Target, large ribosomal subunit protein uL29 from Chloroflexota: MDVREIRRMSDEEILEVLEEQKRGLFNLRFESVTGEVTDTNSLRRARRDVARLMTVLRERQLAAEVVSEDEDGE

Starting nanobody, numbered sequentially along its chain: QVQLQESGGGLVQAGGSLRLSCATSTHLDSLRHMAWFRQAPGKEREFVAVLRLRASFTDYANSVKNRFTISRDNAKNTVYLQMNSLKPEDTAVYYCAATSAFGIVYSASEFDNWGQGTQVTVSS

Co-folded model of the target and the binder:
Amino acid sequence: MDVREIRRMSDEEILEVLEEQKRGLFNLRFESVTGEVTDTNSLRRARRDVARLMTVLRERQLAAEVVSEDEDGE
Amino acid sequence: QVQLQESGGGLVQAGGSLRLSCATSTHLDSLRHMAWFRQAPGKEREFVAVLRLRASFTDYANSVKNRFTISRDNAKNTVYLQMNSLKPEDTAVYYCAATSAFGIVYSASEFDNWGQGTQVTVSS
Repeated sequence: MDVREIRRMSDEEILEVLEEQKRGLFNLRFESVTGEVTDTNSLRRARRDVARLMTVLRERQLAAEVVSEDEDGE
Repeated sequence: QVQLQESGGGLVQAGGSLRLSCATSTHLDSLRHMAWFRQAPGKEREFVAVLRLRASFTDYANSVKNRFTISRDNAKNTVYLQMNSLKPEDTAVYYCAATSAFGIVYSASEFDNWGQGTQVTVSS
């Protein structure tokens, strides 16, 4: 999923996918001890998804902080 | 046990379109993820598309991106794969998969419910 599609998601939707990815990656680390996970491209995709989702949330947080500072006025 | 039933496969000319359906025996709200995988003769089963049912998240294999679209109909407990601009390389048995577990959703090992598959054949 590219960043433009992620920017259309609500904060709640982004947080849901982040929880899914973090828990899924944690589960795969335990399963890899048994030698069943062989697809490194799936892991790379999942880590990329987490990074992109976090980037969009951080952009929204920084934008909200800038607006709040302007409205308060100095 | 969730039962999955694929339909909509068939023979189509290159450049054509097909819509696959996957009906589930349960409400989609009781599941977390549904996906399409495919297996061509002599090859391993590969990821095609995924829908995270609890969010507006979809993703696709690079080879089908911008040609295939995964979607849902909650009233019918059905997930679809719209396949456009089909190529001979898309010829495979297409499988629907589902899980109620958390997961990264790109590996077949993360899905514990599977349909029987539907054949898609794209002629040149």

The structures described here, and the binding outcomes drawn from them, were computed rather than measured.

The first variant combined H33→R, S56→Y and I104→V, and was predicted to bind more weakly than the starting design, which remained the reference. Originally, the binder's H33 and S56 had hydrogen-bonded to target E20 and E13, respectively, while I104 in CDR3 lay against a largely nonpolar patch including target L25, L28 and A46. The variant could not be placed reliably, so the contacts did not reveal which change was responsible.

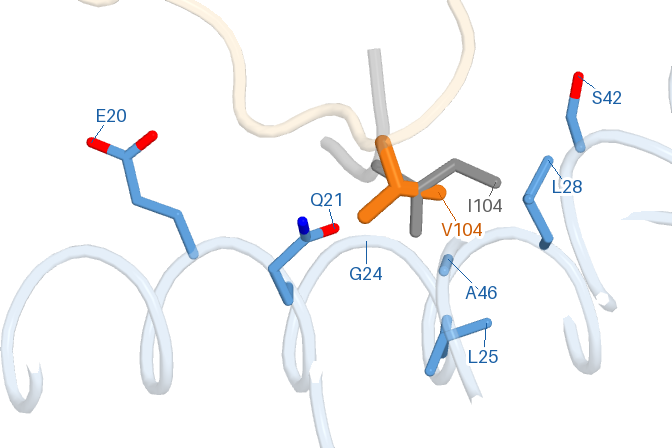
I104→V near target L25, L28 and A46, with the old side chain gray, the new one orange and target residues blue. In every panel, a dashed line is a polar contact in that particular model; the text follows the consensus of the predictions, so the two can differ.

With F57→A, F102→Y and E110→Q, the predicted effect was positive, and this variant became the reference. In CDR2, alanine gave up the phenylalanine's packing against target M1, V17 and D49. In CDR3, tyrosine kept a ring against target E20 and R23, and neutral glutamine settled against target L28, which glutamate had only grazed. Binder R52 also gained a salt bridge to target E20, although binder S56 lost its hydrogen bond. Removing bulk may have let CDR2 reseat, but no change was tested alone.

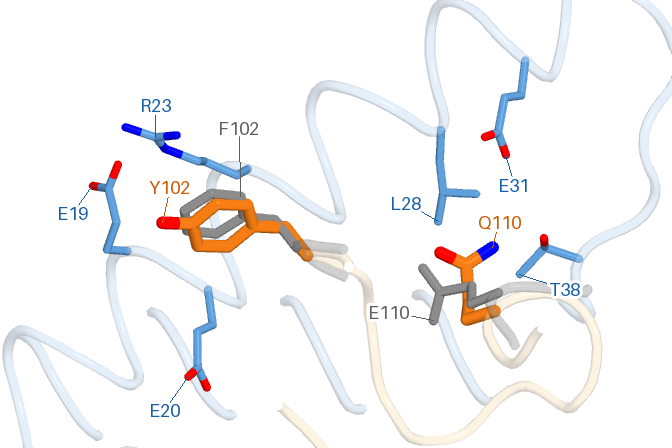
F102→Y and E110→Q with target E20, R23 and L28.

The pair H33→I and R52→Q was predicted to impair binding severely. Both original side chains had met target E20, histidine by packing and arginine through a salt bridge, and the arginine also lay along target V17 and Q21. Shorter glutamine may have covered this stretch of helix poorly, though no dependable structure emerged to show it.

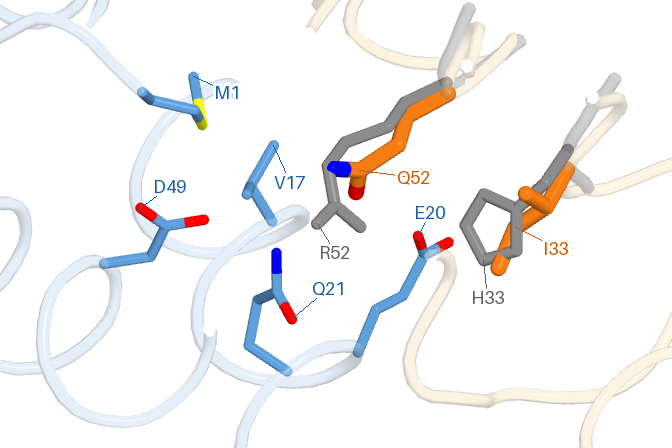
R52→Q and H33→I with target V17, E20 and Q21.

A variant carrying Y102→W and Y106→N was far less likely to bind, by the model. Binder Y106, in CDR3, had rested on target S42, R45 and D49 and hydrogen-bonded to that aspartate. Asparagine probably lacked the reach to do both, while tryptophan enlarged the ring facing target E20 and R23. The new arrangement was uncertain, and either change could have contributed.

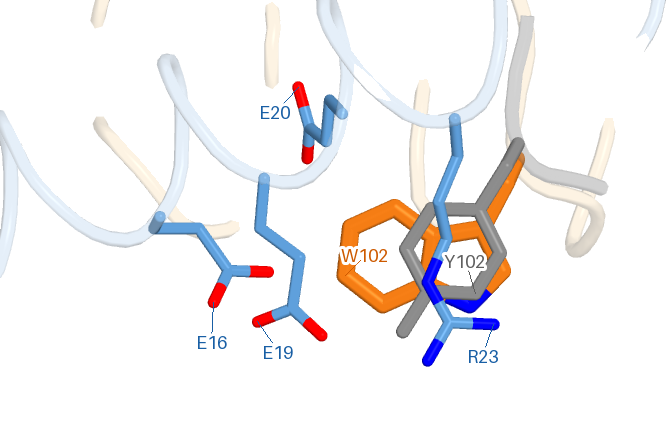
Y102→W beside target E19, E20 and R23.

Together, I104→E and Y106→A were expected to hurt greatly. The first put a charge where isoleucine had met target L25, L28 and L43, and the second removed the ring and hydroxyl that had engaged target R45 and D49. Burying a carboxylate among leucines is generally costly, which could partly explain why no convincing complex was obtained.

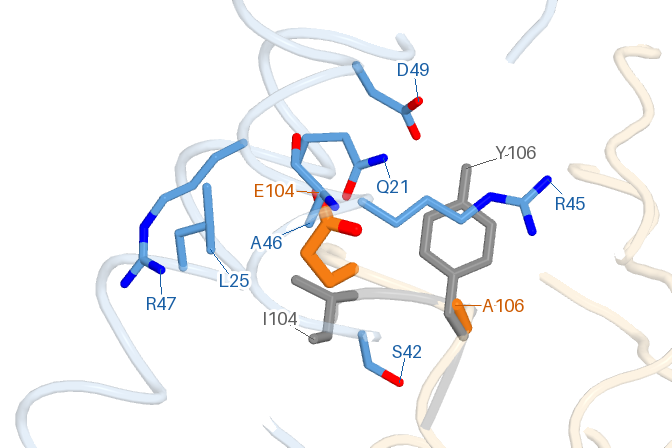
I104→E and Y106→A laid onto the reference pose, near target L25, R45 and D49.

Next came R52→F, A57→F and Q110→E, whose predicted effect was strongly negative. Two of these restored starting residues, while the change at 52 replaced the arginine that had spanned target V17, E20 and Q21. Binder positions 52 and 57 both faced target V17, so two phenyl rings may have crowded each other, although the variant's placement was too uncertain to confirm this.

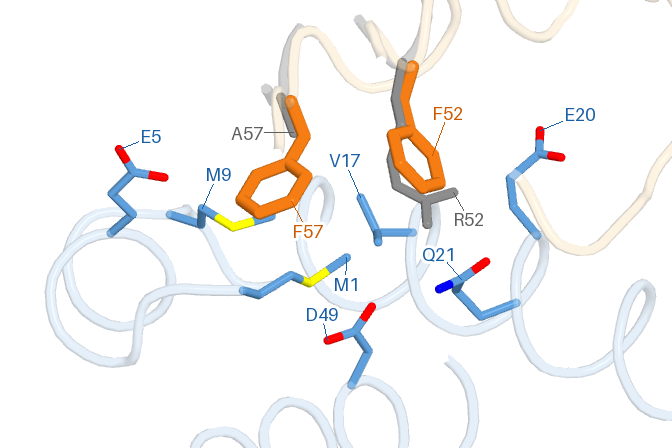
R52→F and A57→F with target M1, V17 and E20.

The variant with D59→M and S107→L was predicted to bind much more weakly. Binder D59, in CDR2, had formed a salt bridge with target R45 and a hydrogen bond to the backbone of target M1, despite lying near target E5 and D49. Methionine could replace neither bond. Binder S107 had only brushed the target, making the loss of aspartate the likelier cause, though the new contacts could not be established.

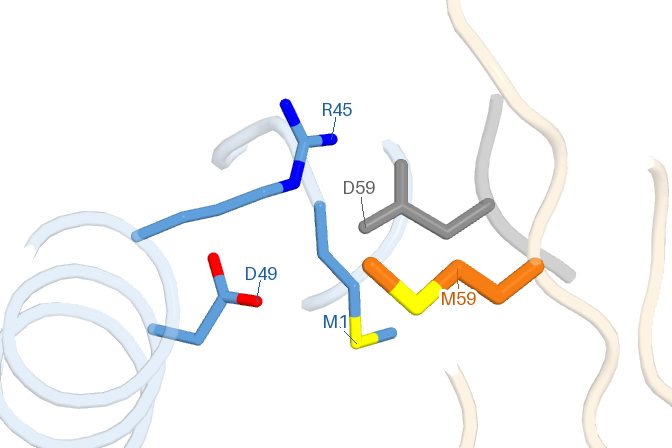
D59→M among target M1, R45 and D49.

Combining R52→W with I104→V was predicted to improve binding, and both changes entered the reference. Tryptophan gave up the salt bridge to target E20 but spread across target M1, V17, E20 and Q21. Valine kept contact with target L25, L28, S42 and A46 while releasing G24 and L43, and binder R32 lost its salt bridge to target E16. Broad packing by the indole plausibly outweighed these losses, although its contribution was not isolated.

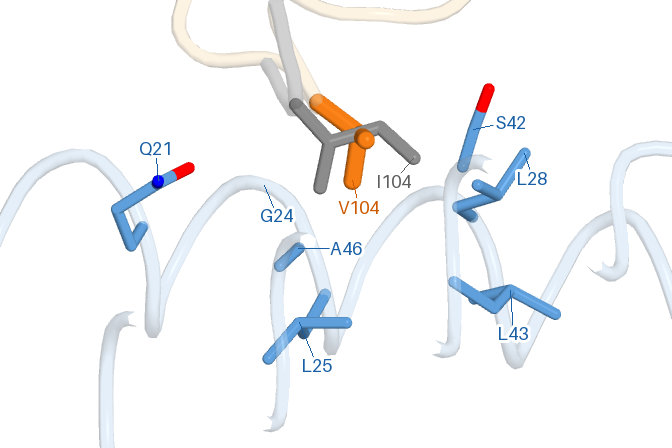
I104→V against target L25, L28, S42 and A46.

A57→W, G103→T and V104→M made the nanobody far less likely to bind, by the model. All three added bulk: binder A57 had sat lightly by target M1, M9 and V17, binder G103 had skimmed target E20 and G24, and valine had occupied the leucine patch. No reliable pose was found, but the result suggested that light contact need not mean spare room.

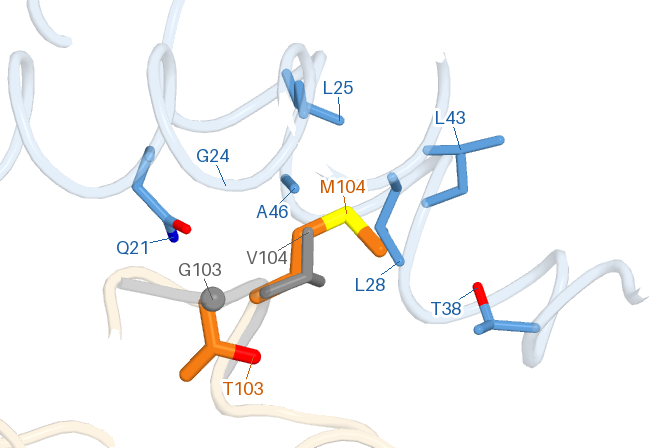
V104→M and G103→T near target G24, L25 and L28.

The predicted effect of W52→L, D59→E and S107→K was sharply negative. Leucine offered less surface than the indole that had covered target V17 and Q21, and glutamate lengthened the side chain linking target M1 and R45. Lysine brought a long, charged group to a glancing contact with target D39 and S42. Without a trustworthy structure, these possible costs could not be separated.

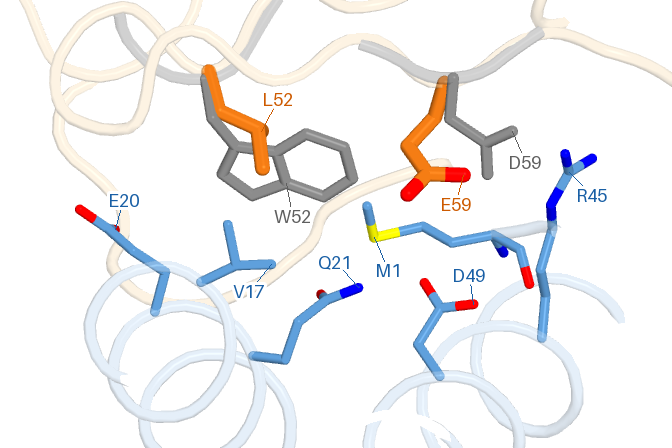
W52→L and D59→E laid onto the reference pose, with target M1, V17, Q21 and R45.

R32→F with G103→S was expected to hurt binding. In CDR1, phenylalanine still touched target E20 but could not reproduce the arginine's salt bridge, and serine made only faint contact with target E20, Q21 and G24. Binder W52 also lost its packing on target E20, as did binder A55 on target E16, suggesting a looser fit along this acidic helix.

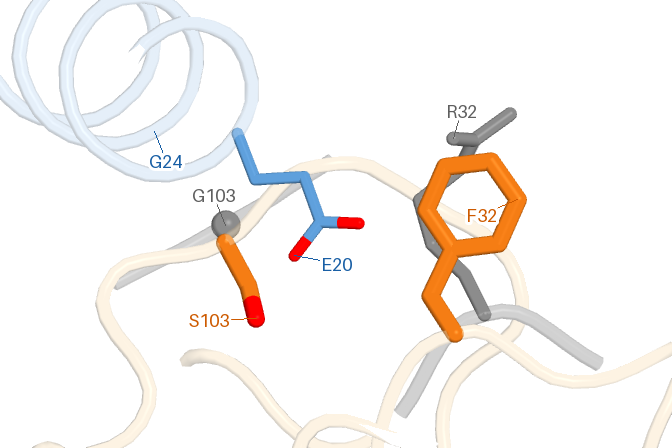
G103→S and R32→F beside target E20 and G24.

With A55→R and Y102→W, the nanobody was predicted to bind far more weakly. Locally, both residues gained contacts: arginine formed a salt bridge with target E16, and tryptophan reached target E19 as well as E20 and R23. However, binder W52 lost its packing against target V17, E20 and Q21. The added interactions seem to have come at the expense of a more valuable one.

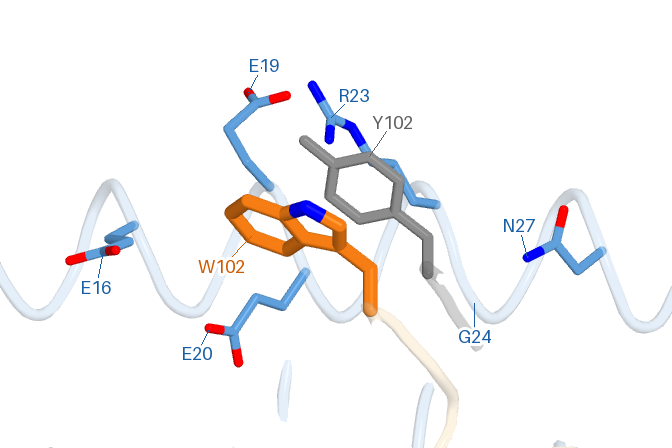
Y102→W with target E19, E20, R23 and N27.

The changes H33→N and T99→L were expected to help, and they were carried into the reference. Their own contacts did not explain the gain, since asparagine, like histidine, scarcely met target E20, and neither residue at binder position 99 had a lasting target contact. Elsewhere, framework F47 gained packing on target R45, and target A46 exchanged binder V104 for Y106 as its partner. An indirect adjustment of the loops was one possible cause.

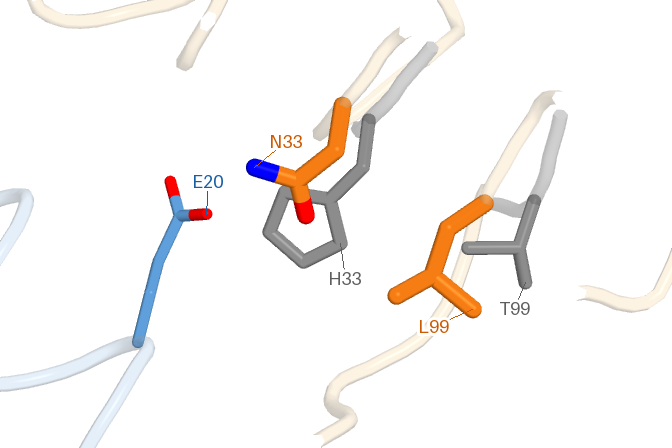
H33→N and T99→L shown with target E20.

Introducing R54→G and Y102→K was predicted to impair binding greatly. Glycine removed the side chain that had lain against target E16. Lysine formed a salt bridge with target E19 but also brought its positive charge close to target R23. Binder W52 lost its packing on target E20 and Q21, and binder A55 on target E16, so the new ion pair apparently could not offset a poorer CDR2 fit.

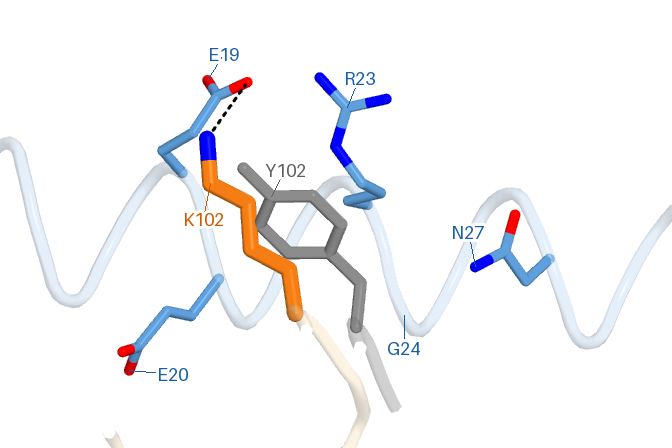
Y102→K near target E19, E20 and R23.

A variant bearing R32→H, D59→E and Y102→D was much less likely to bind, by the model. Histidine hydrogen-bonded to target E20 but lacked the salt bridge that arginine made with target E16 in this reference. Glutamate kept the bridge to target R45 while losing hold of target M1. Aspartate paired with target R23 but sat near the like charge of target E20, mirroring the lysine's difficulty. Once again, binder W52 lost packing on target E20 and Q21.

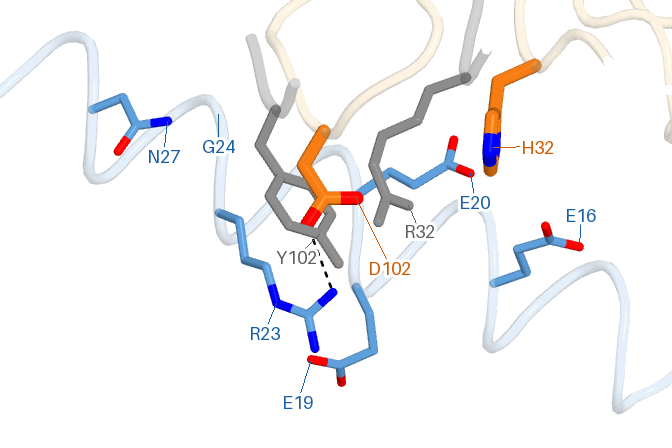
Y102→D and R32→H with target E16, E20 and R23.

For Y102→Q and Q110→H, the predicted effect was strongly negative. Glutamine hydrogen-bonded to target R23 but no longer covered target E20, while histidine leaned on target L28. Binder W52 traded its packing on target E20 and Q21 for a hydrogen bond to that glutamate, and binder V104 lost target L25. The new polar bonds appeared to be poor substitutes for the lost packing.

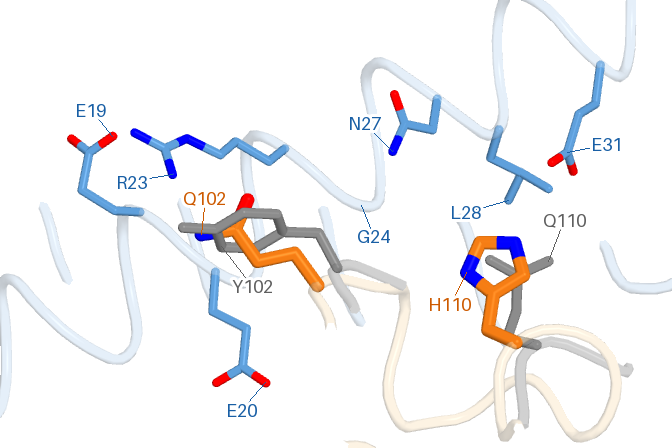
Y102→Q and Q110→H with target E20, R23 and L28.

Y102→F and V104→I left predicted binding essentially unchanged, and the reference was kept. Phenylalanine lay against target E20 and R23 as tyrosine had, suggesting that the ring mattered more than its hydroxyl. Isoleucine gained target G24 and A46 but lost L28, consistent with a patch that accepted either branched side chain.

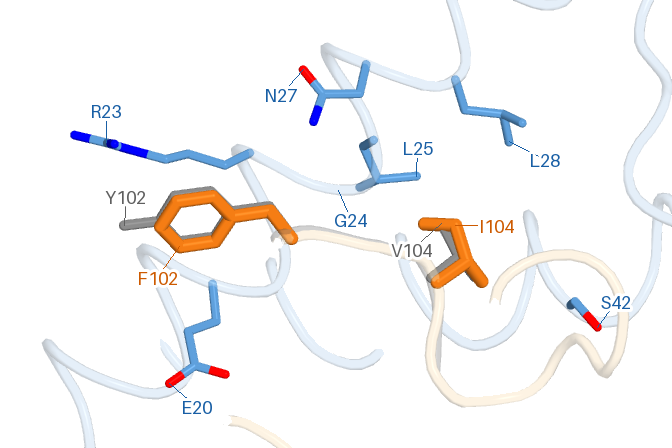
V104→I and Y102→F near target E20, R23, L25 and L28.

A57→R together with Y106→D was expected to hurt badly. Arginine was much larger than the alanine that had nestled against target M9. Aspartate removed the ring lying across target S42, R45 and A46, and replaced a hydrogen-bond donor to target D49 with a like charge. Crowding and repulsion were both plausible, but the complex could not be modelled with confidence.

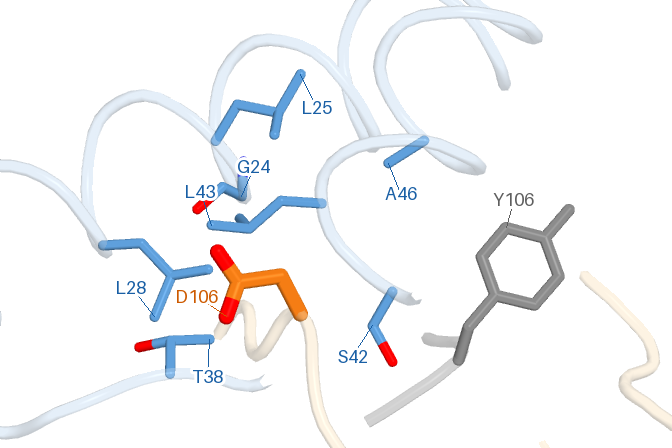
Y106→D laid onto the reference pose, with target S42, L43 and A46.

The best design overall carried H33→N, R52→W, F57→A, T99→L, F102→Y, I104→V and E110→Q. It was predicted to bind far more tightly than the starting nanobody, with moderate confidence in the modelled interface.

Final sequence: QVQLQESGGGLVQAGGSLRLSCATSTHLDSLRNMAWFRQAPGKEREFVAVLWLRASATDYANSVKNRFTISRDNAKNTVYLQMNSLKPEDTAVYYCAALSAYGVVYSASQFDNWGQGTQVTVSS

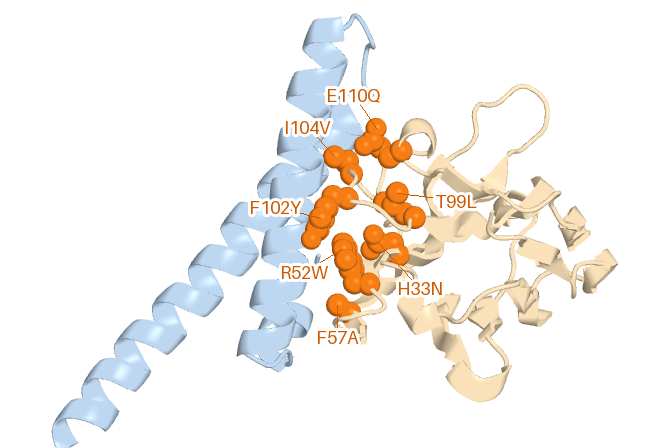
The whole final complex, with the target pale blue, the binder pale orange and side chains that differ from the start as orange spheres.

Against this target, the predictions favored closely fitted rings and nonpolar side chains on the helices, supported by a few polar bonds. The binder did best with tryptophan at 52 across target M1, V17, E20 and Q21, tyrosine or phenylalanine at 102 over target E20 and R23, and valine or isoleucine at 104 on the patch around target L25. Tyrosine at 106 supplied both packing and a hydrogen bond to target D49, aspartate at 59 linked target M1 and R45, and arginine at 32 complemented target E16 and E20. Alanine at 57, asparagine at 33, leucine at 99 and glutamine at 110 accompanied predicted gains.

Because changes always came in groups, these preferences remained inferences. The predictions disfavored variants that added bulk at binder positions 57 or 103, put a charge at 104, removed the ring at 106, or placed tryptophan, glutamine or a charged residue at 102. They also argued against adding salt bridges or hydrogen bonds at the cost of the broad packing of binder W52.